Q: My target is a BrnT family toxin with this sequence: MDICYDPDKDVKNRRKHGYSLADSALLDWDEMVVYEDNRQPFDEIRLIGLTYGLARLGNRIFSVCFTEHEEVYRIISLRLATRKEIQRYAET

The starting design is a nanobody with this sequence: QLQLVESGGGLVQAGGSMRLSCAASGSIINYPFGWHRQAPGKQRELVAAIFIGETFYDDSVKGRFTISRDNTKNTVYLQMNSLKVEDTAVYYCARKRRGEPGKRYWGQGTQVTVSS

Here is the predicted structure of the unmutated complex.
């Protein structure tokens, strides 16, 4: 699995949420609950994943927004899951 | 094949307390567990969940119920305080299956009846 991201978005994500987009490599992708992000019309399909953050991410539940192209995941945002997202993860 | 066995249910007066236990046939370390309940005629709903670094509680039980685990006994607990008649339900313990998103191991359930 290969991960990439826009450096400008990485700066914004660090400022807004306190995490680098590179931290997505520490997510437990095997246990991820994934669904499409239907909230905005985009030219591309965006996905939302909910899963554990491993290692220094403290086994907390994270929300990652990403796209997939040719087995490469482009990370758009990474943050701690909201209460509703934690509930969705527990229920799914 | 993991087996989960709930116990500790029964009849209790409103305002009372009760502790449910969920004994697992294997290790519970690093697995999320949840307590769910199903009242007659209703869909099963999540009540509380315990993850490695976090817990979750439904608003209807927050402040009254506490989920915990004892890894040495392979047991997950639900401490229920200030019980209300609307807490009457069959309570089920569940664990997410590793590598199988959306799938869980379920226990057989234990009845909790809260009388006024």
């Amino acid at each position: 699995m290969d991960i990439c991201y826009d450096p400008d978005k990485d700066v914004k994500n660090r400022r807004k949420h306190g995490y680098s987009l590179a931290d997505s490599a520490l997510l437990d992708w095997d246990e991820m609950v994934v669904y499409e992000d239907n909230r905005q019309p985009f030219d591309e399909i965006r996905l939302i994943g909910l899963t554990y953050g491993l290692a220094r991410l403290g086994n907390r539940i994270f929300s990652v927004c990403f796209t997939e192209h040719e087995e490469v995941y482009r990370i758009i945002s990474l943050r701690l899951a909201t209460r509703k997202e934690i509930q969705r993860y527990a229920e799914t | 094949q993991l087996q989960l066995v709930e116990s500790g249910g029964g009849l209790v007066q409103a305002g009372g307390s009760m502790r449910l236990s969920c004994a697992a046939s294997g290790s519970i370390i690093n697995y999320p567990f949840g307590w769910h309940r199903q009242a007659p005629g209703k869909q099963r709903e999540l009540v509380a969940a315990i993850f490695i670094g976090e817990t979750f509680y439904d608003d209807s039980v927050k402040g009254r119920f506490t989920i915990s685990r004892d890894n040495t006994k392979n047991t997950v607990y639900l401490q229920m305080n200030s019980l209300k008649v609307e807490d009457t339900a069959v309570y089920y313990c569940a664990r997410k299956r590793r590598g199988e998103p959306g799938k869980r191991y379920w226990g057989q359930g234990t009845q909790v009846t809260v009388s006024s």

How does it sit on the target?

A: It has no reliably predicted placement. All structures and effects here come from comparing computer models of the complex, not from measurements. Residues are numbered sequentially along each chain, without an antibody numbering scheme, and CDR1, CDR2 and CDR3 are the binder's three recognition loops.

Q: In what direction, if any, would the binder changes I52Y, F56D and R98H move binding?

A: Downward, by prediction. CDR2 gains a ring at 52 and trades one for an acid at 56, while CDR3 loses an arginine. The placement is too uncertain for contacts to explain the decline.

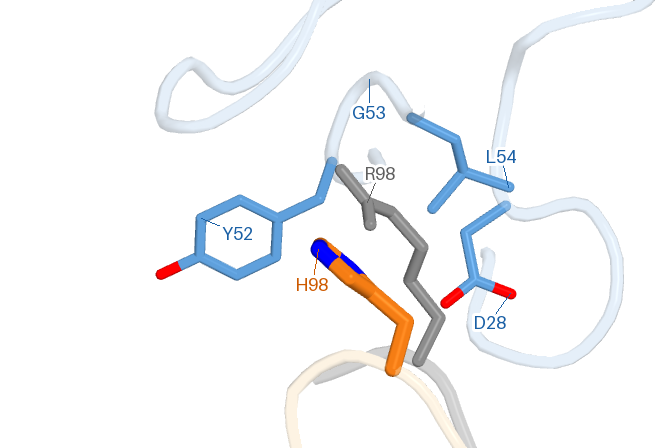
R98H near target D28, Y52, G53 and L54, with the old binder laid onto the new pose; close-ups show old side chains in gray, new ones in orange and target residues in blue. These views use one predicted model apiece and draw its polar contacts as dashes; the text goes by what most predictions agree on, which may be fewer bonds.

Q: Is F56Y alone beneficial, detrimental or neutral?

A: About neutral in the model. It adds a hydroxyl to a CDR2 ring, and the binder still has no settled position. The change is not kept.

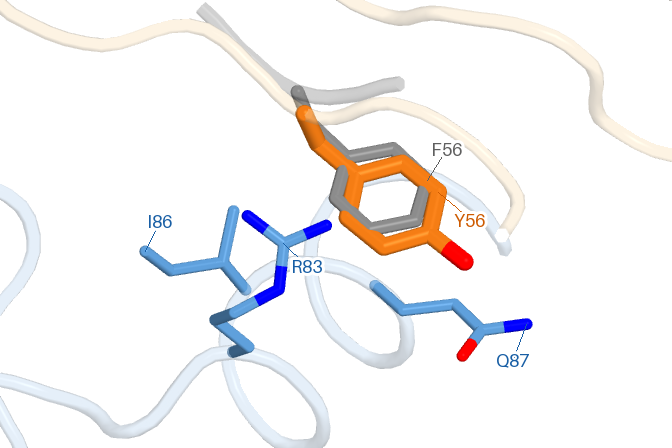
F56Y with target R83, I86 and Q87.

Q: What is the expected effect of F56E, Y57Q and R104H?

A: They are expected to diminish binding. Two CDR2 aromatics become polar, and a CDR3 arginine becomes a shorter, mostly uncharged histidine. There are no dependable contacts to show which matters.

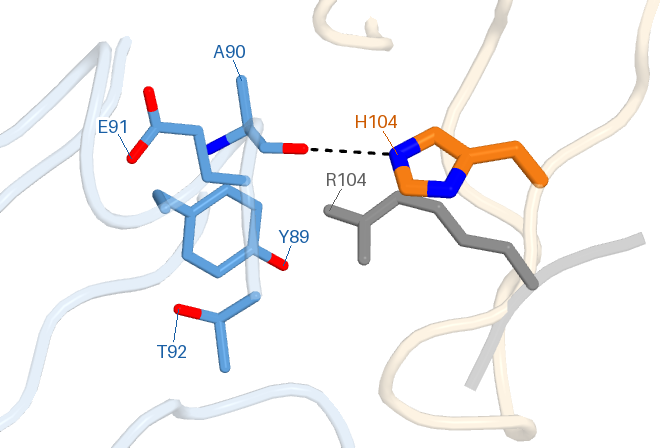
R104H with target Y89, A90, E91 and T92.

Q: Which way, if any, would K96W move binding?

A: Downward, the model says. A flexible, positive CDR3 side chain becomes a bulky ring. As a lone change, it shows that lysine is preferred to tryptophan here, though the uncertain pose cannot say why.

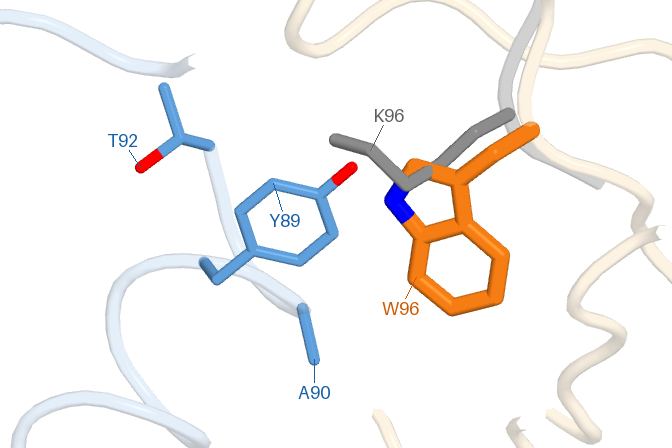
K96W with target Y89, A90 and T92.

Q: Which label fits F51I, F56Y and P101I?

A: Detrimental, as predicted. Alongside the added hydroxyl at 56, CDR2 loses a ring and CDR3 loses a rigid proline. F56Y alone is neutral, which casts suspicion on the other two, but no reliable interface separates them.

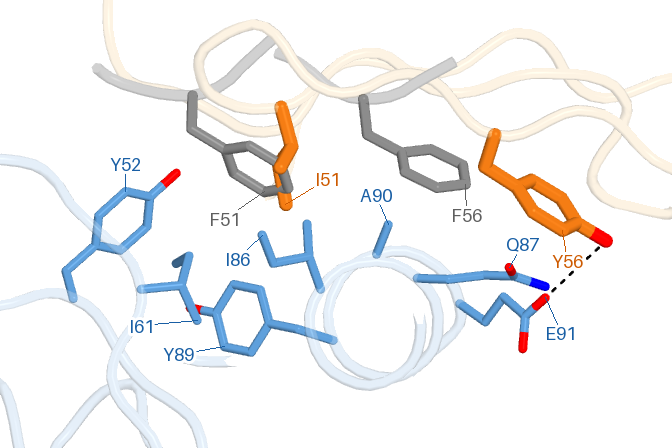
F51I and F56Y with target Y52, I61, I86, Q87, Y89, A90 and E91.

Q: What should I expect from R98Y?

A: Weaker predicted binding. This CDR3 position exchanges a positive charge for an aromatic ring. Arginine fares better, for reasons the unsettled placement leaves open.

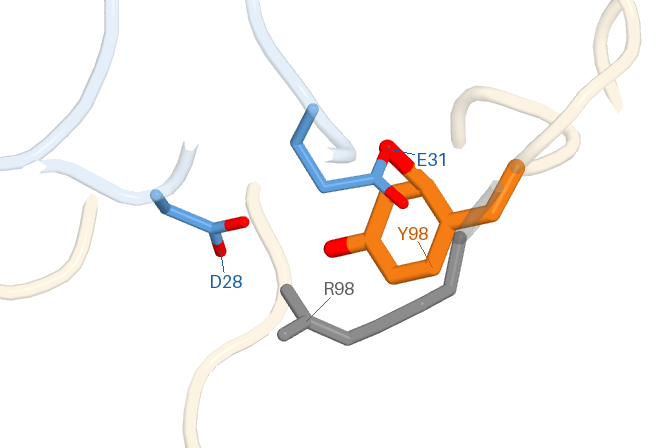
R98Y with target D28 and E31.

Q: Where would F56T, K96V and P101W take binding?

A: Downward in the model. Short, branched side chains replace a CDR2 ring and a CDR3 lysine, and tryptophan replaces proline. No trustworthy contacts account for the result.

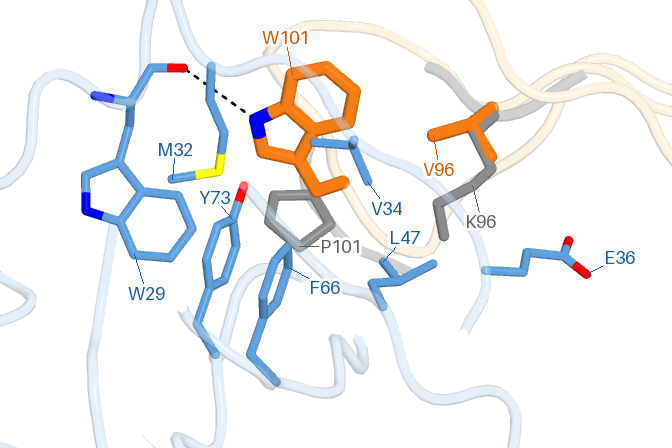
P101W and K96V near target W29, M32, V34, E36, L47, F66 and Y73, with the old binder laid onto the new pose.

Q: How would you label A49Y, I52Y and R97N?

A: Detrimental, by prediction. Two tyrosines add bulk to CDR2 while CDR3 loses a charge, and the candidate's position on the target remains unclear.

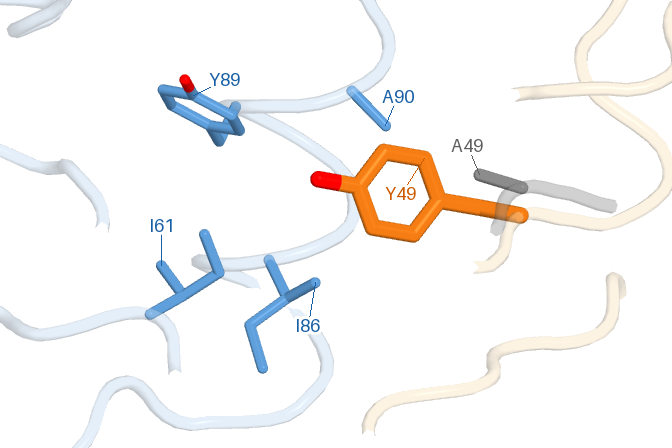
A49Y with target I61, I86, Y89 and A90.

Q: What effect is expected from P32A, F51Y and G102D?

A: Binding is expected to diminish. Removing proline can loosen CDR1, replacing glycine can restrict CDR3, and CDR2 gains a hydroxyl. None of this can be tied to a reliable contact.

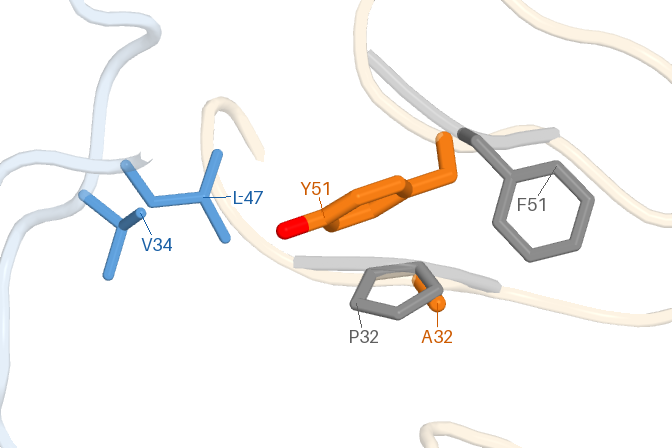
F51Y and P32A near target V34 and L47, with the old binder laid onto the new pose.

Q: In what direction would A49R, K96F and R104K move things?

A: Predicted binding goes down. CDR2 gains a large positive side chain, while CDR3 loses one and shortens another. The pose is again too doubtful to interpret, and the start remains the best design so far.

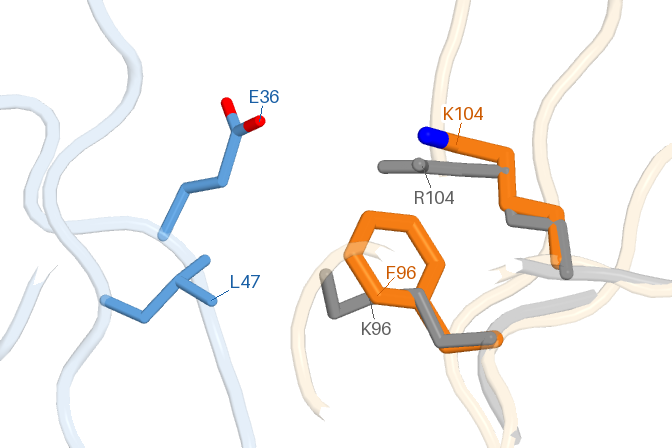
R104K and K96F near target E36 and L47, with the old binder laid onto the new pose.

Q: Choose one label for G53A: beneficial, detrimental or neutral.

A: Beneficial, with a large predicted gain. The binder now takes a defined position, and its A53 in CDR2 rests against target N59. Alanine adds a methyl group and allows fewer backbone shapes than glycine, so it may be one way to settle this loop. The candidate becomes the best design so far.

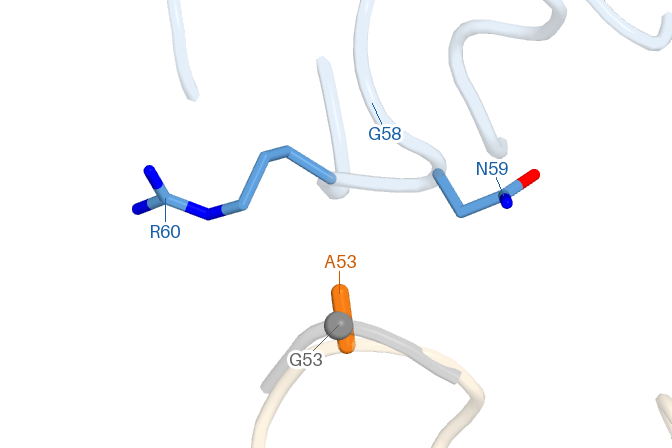
G53A with target G58, N59 and R60.

Q: On that design, what is the expected effect of F51E, I52S and F56S?

A: They are expected to diminish binding greatly. Beforehand, binder F51 nestles among target Y52, I61, I86, Y89 and A90. Binder I52 meets target Y52 and N59, and binder F56 lies against target R83, I86 and Q87. Afterward, the defined pose is gone. An acid and two small polar side chains probably cover this largely hydrophobic surface poorly, though their shares of the loss are unknown.

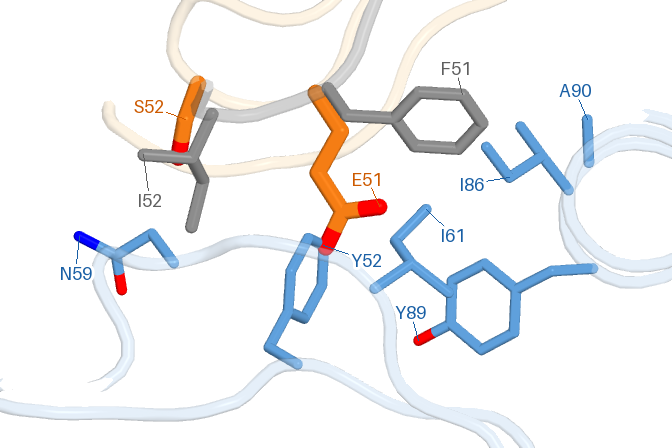
F51E and I52S near target Y52, N59, I61, I86, Y89 and A90, with the candidate laid onto the earlier design's pose.

Q: Which way would R104Y move binding?

A: Sharply downward, by prediction. Binder R104 donates hydrogen bonds to the backbone of A90, E91 and T92 at the target's C-terminal end, and also leans on E91. With tyrosine, no dependable placement remains. In this version of the binder, the pose seems to rely on that grip.

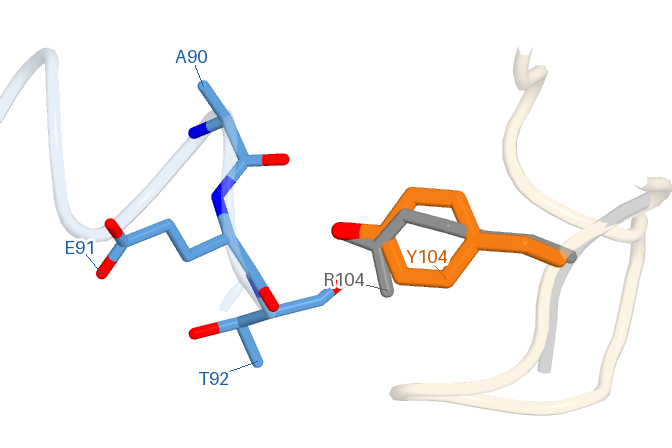
R104Y near target A90, E91 and T92, with the candidate laid onto the earlier design's pose.

Q: Which label suits P32T, A53G and R104K?

A: Roughly neutral in the model. Binder P32 only grazes target Y52, whereas T32 hydrogen-bonds to it. Binder G53 replaces alanine's packing with a backbone-to-backbone hydrogen bond to target N59, and K104 keeps bonds to the target backbone at E91 and T92. Elsewhere, the backbones of binder I52 and G99 gain bonds to target Y52 and E31 respectively, binder K96 meets target Y89, and binder E54 loses its packing against target I61.

Gains and losses may cancel, and in this combination alanine at 53 is dispensable. The design with G53A alone remains the best so far.

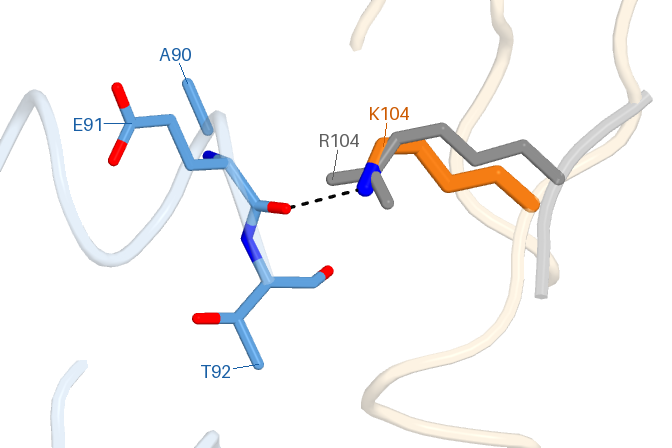
R104K with target A90, E91 and T92.

Q: What is expected of I52P, E54D and R104Y together?

A: They are expected to enhance binding, and all three are carried forward. Binder P52 retains isoleucine's contacts with target Y52 and N59. The shorter D54 keeps the salt bridge to target R60 and the hydrogen bond to the I61 backbone, while its packing shifts from I61 to R60 and I86. Binder A53 also reaches target R60. Binder Y104 bonds to the target backbone at A90 and T92, but loses arginine's contacts with E91.

Since R104Y alone is so damaging, the CDR2 changes plausibly compensate, perhaps by making a stiffer, closer-fitting loop. A change's effect can depend on what accompanies it.

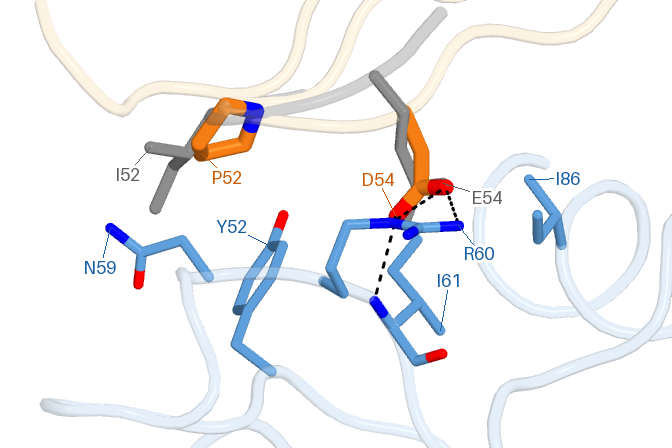
E54D and I52P with target Y52, N59, R60, I61 and I86.

Q: From there, in what direction would P32V, F51L and Y104K move binding?

A: Upward, by prediction, making this the best design so far. Binder V32 rests on target A90, where proline only brushed target Y52. Binder L51 keeps target I61 and I86 but gives up the ring's contacts with Y52, Y89 and A90. Binder K104 bonds to the target backbone at A90 and E91, instead of A90 and T92, and lies along E91.

A flexible, positive side chain may suit that acidic chain end, although no change is isolated here. The candidate improves even with a smaller footprint at 51.

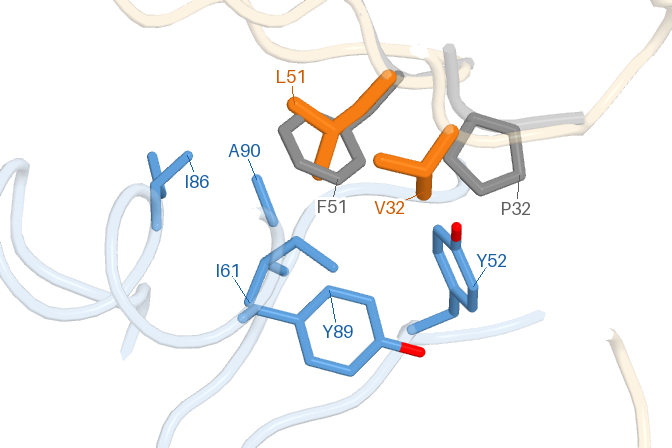
F51L and P32V with target Y52, I61, I86, Y89 and A90.

Q: Are F56Y, K96R and E100K together beneficial, detrimental or neutral?

A: Detrimental in the model, so they are not kept. Binder Y56 still lies against target R83 and Q87 and adds a hydrogen bond to Q87. Binder R96 keeps lysine's packing and backbone bond at target Y89, adding another bond to Y89 and a salt bridge to target E31. Binder position 100 makes no consistent contact either way.

However, the bond from binder 96 to the target's T92 backbone disappears, as does the one from K104 to the E91 backbone. A looser hold on the chain end may outweigh the additions, but the contacts do not clearly explain the decline.

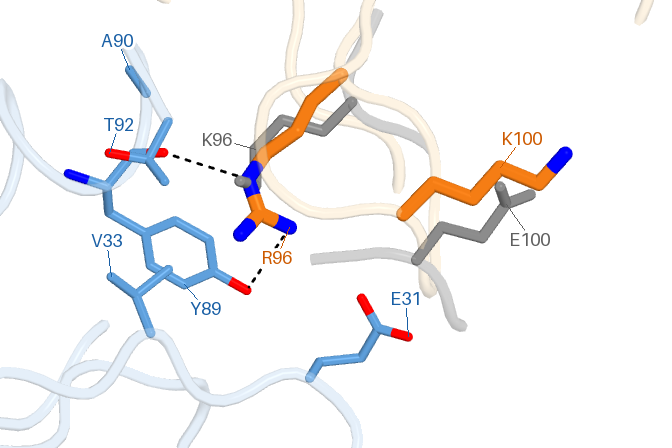
K96R and E100K with target E31, V33, Y89, A90 and T92.

Q: Which design is best overall?

A: The one carrying P32V, F51L, I52P, G53A, E54D and R104K relative to the start. Its predicted binding is far better, and its interface is modelled with confidence.

Its sequence is: QLQLVESGGGLVQAGGSMRLSCAASGSIINYVFGWHRQAPGKQRELVAAILPADTFYDDSVKGRFTISRDNTKNTVYLQMNSLKVEDTAVYYCARKRRGEPGKKYWGQGTQVTVSS

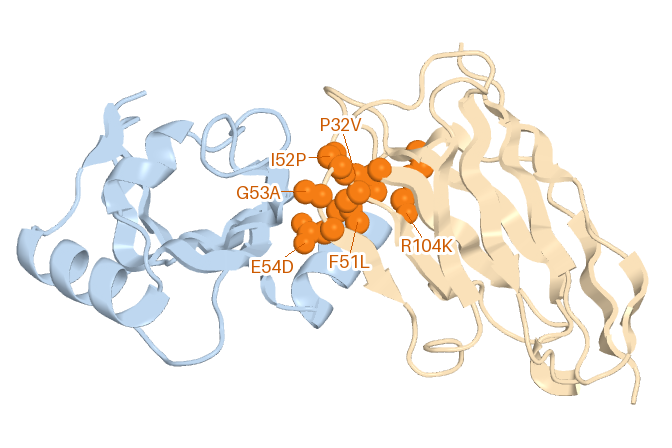
The whole final complex, with the target in pale blue, the binder in pale orange and side chains that differ from the start as orange spheres.

Q: What does this target want from a binder?

A: The predictions favor a CDR2 that combines hydrophobic packing with one well-placed acid. Binder L51 covers target I61 and I86, and the F56 ring lies against target R83 and Q87. Compact P52 and A53 fit against target Y52, N59 and R60, while D54 pairs with target R60 and bonds to the I61 backbone. Of the retained changes, only G53A shows a benefit on its own.

In CDR3, they favor long, positive hydrogen-bond donors, with K96 and K104 holding the target backbone from Y89 to T92, while binder R98 and the G99 backbone meet target E31. Around these, binder V32 touches target A90, framework L46 touches target E91, and framework D59 and the Y57 backbone engage target R83, although binder K62 puts a like charge nearby.

They disfavor making binder 51, 52 and 56 polar together, placing tryptophan at 96 or tyrosine at 98 in the starting design, and using tyrosine at 104 without the accompanying CDR2 changes. Added hydrogen bonds and salt bridges do not by themselves ensure better predicted binding.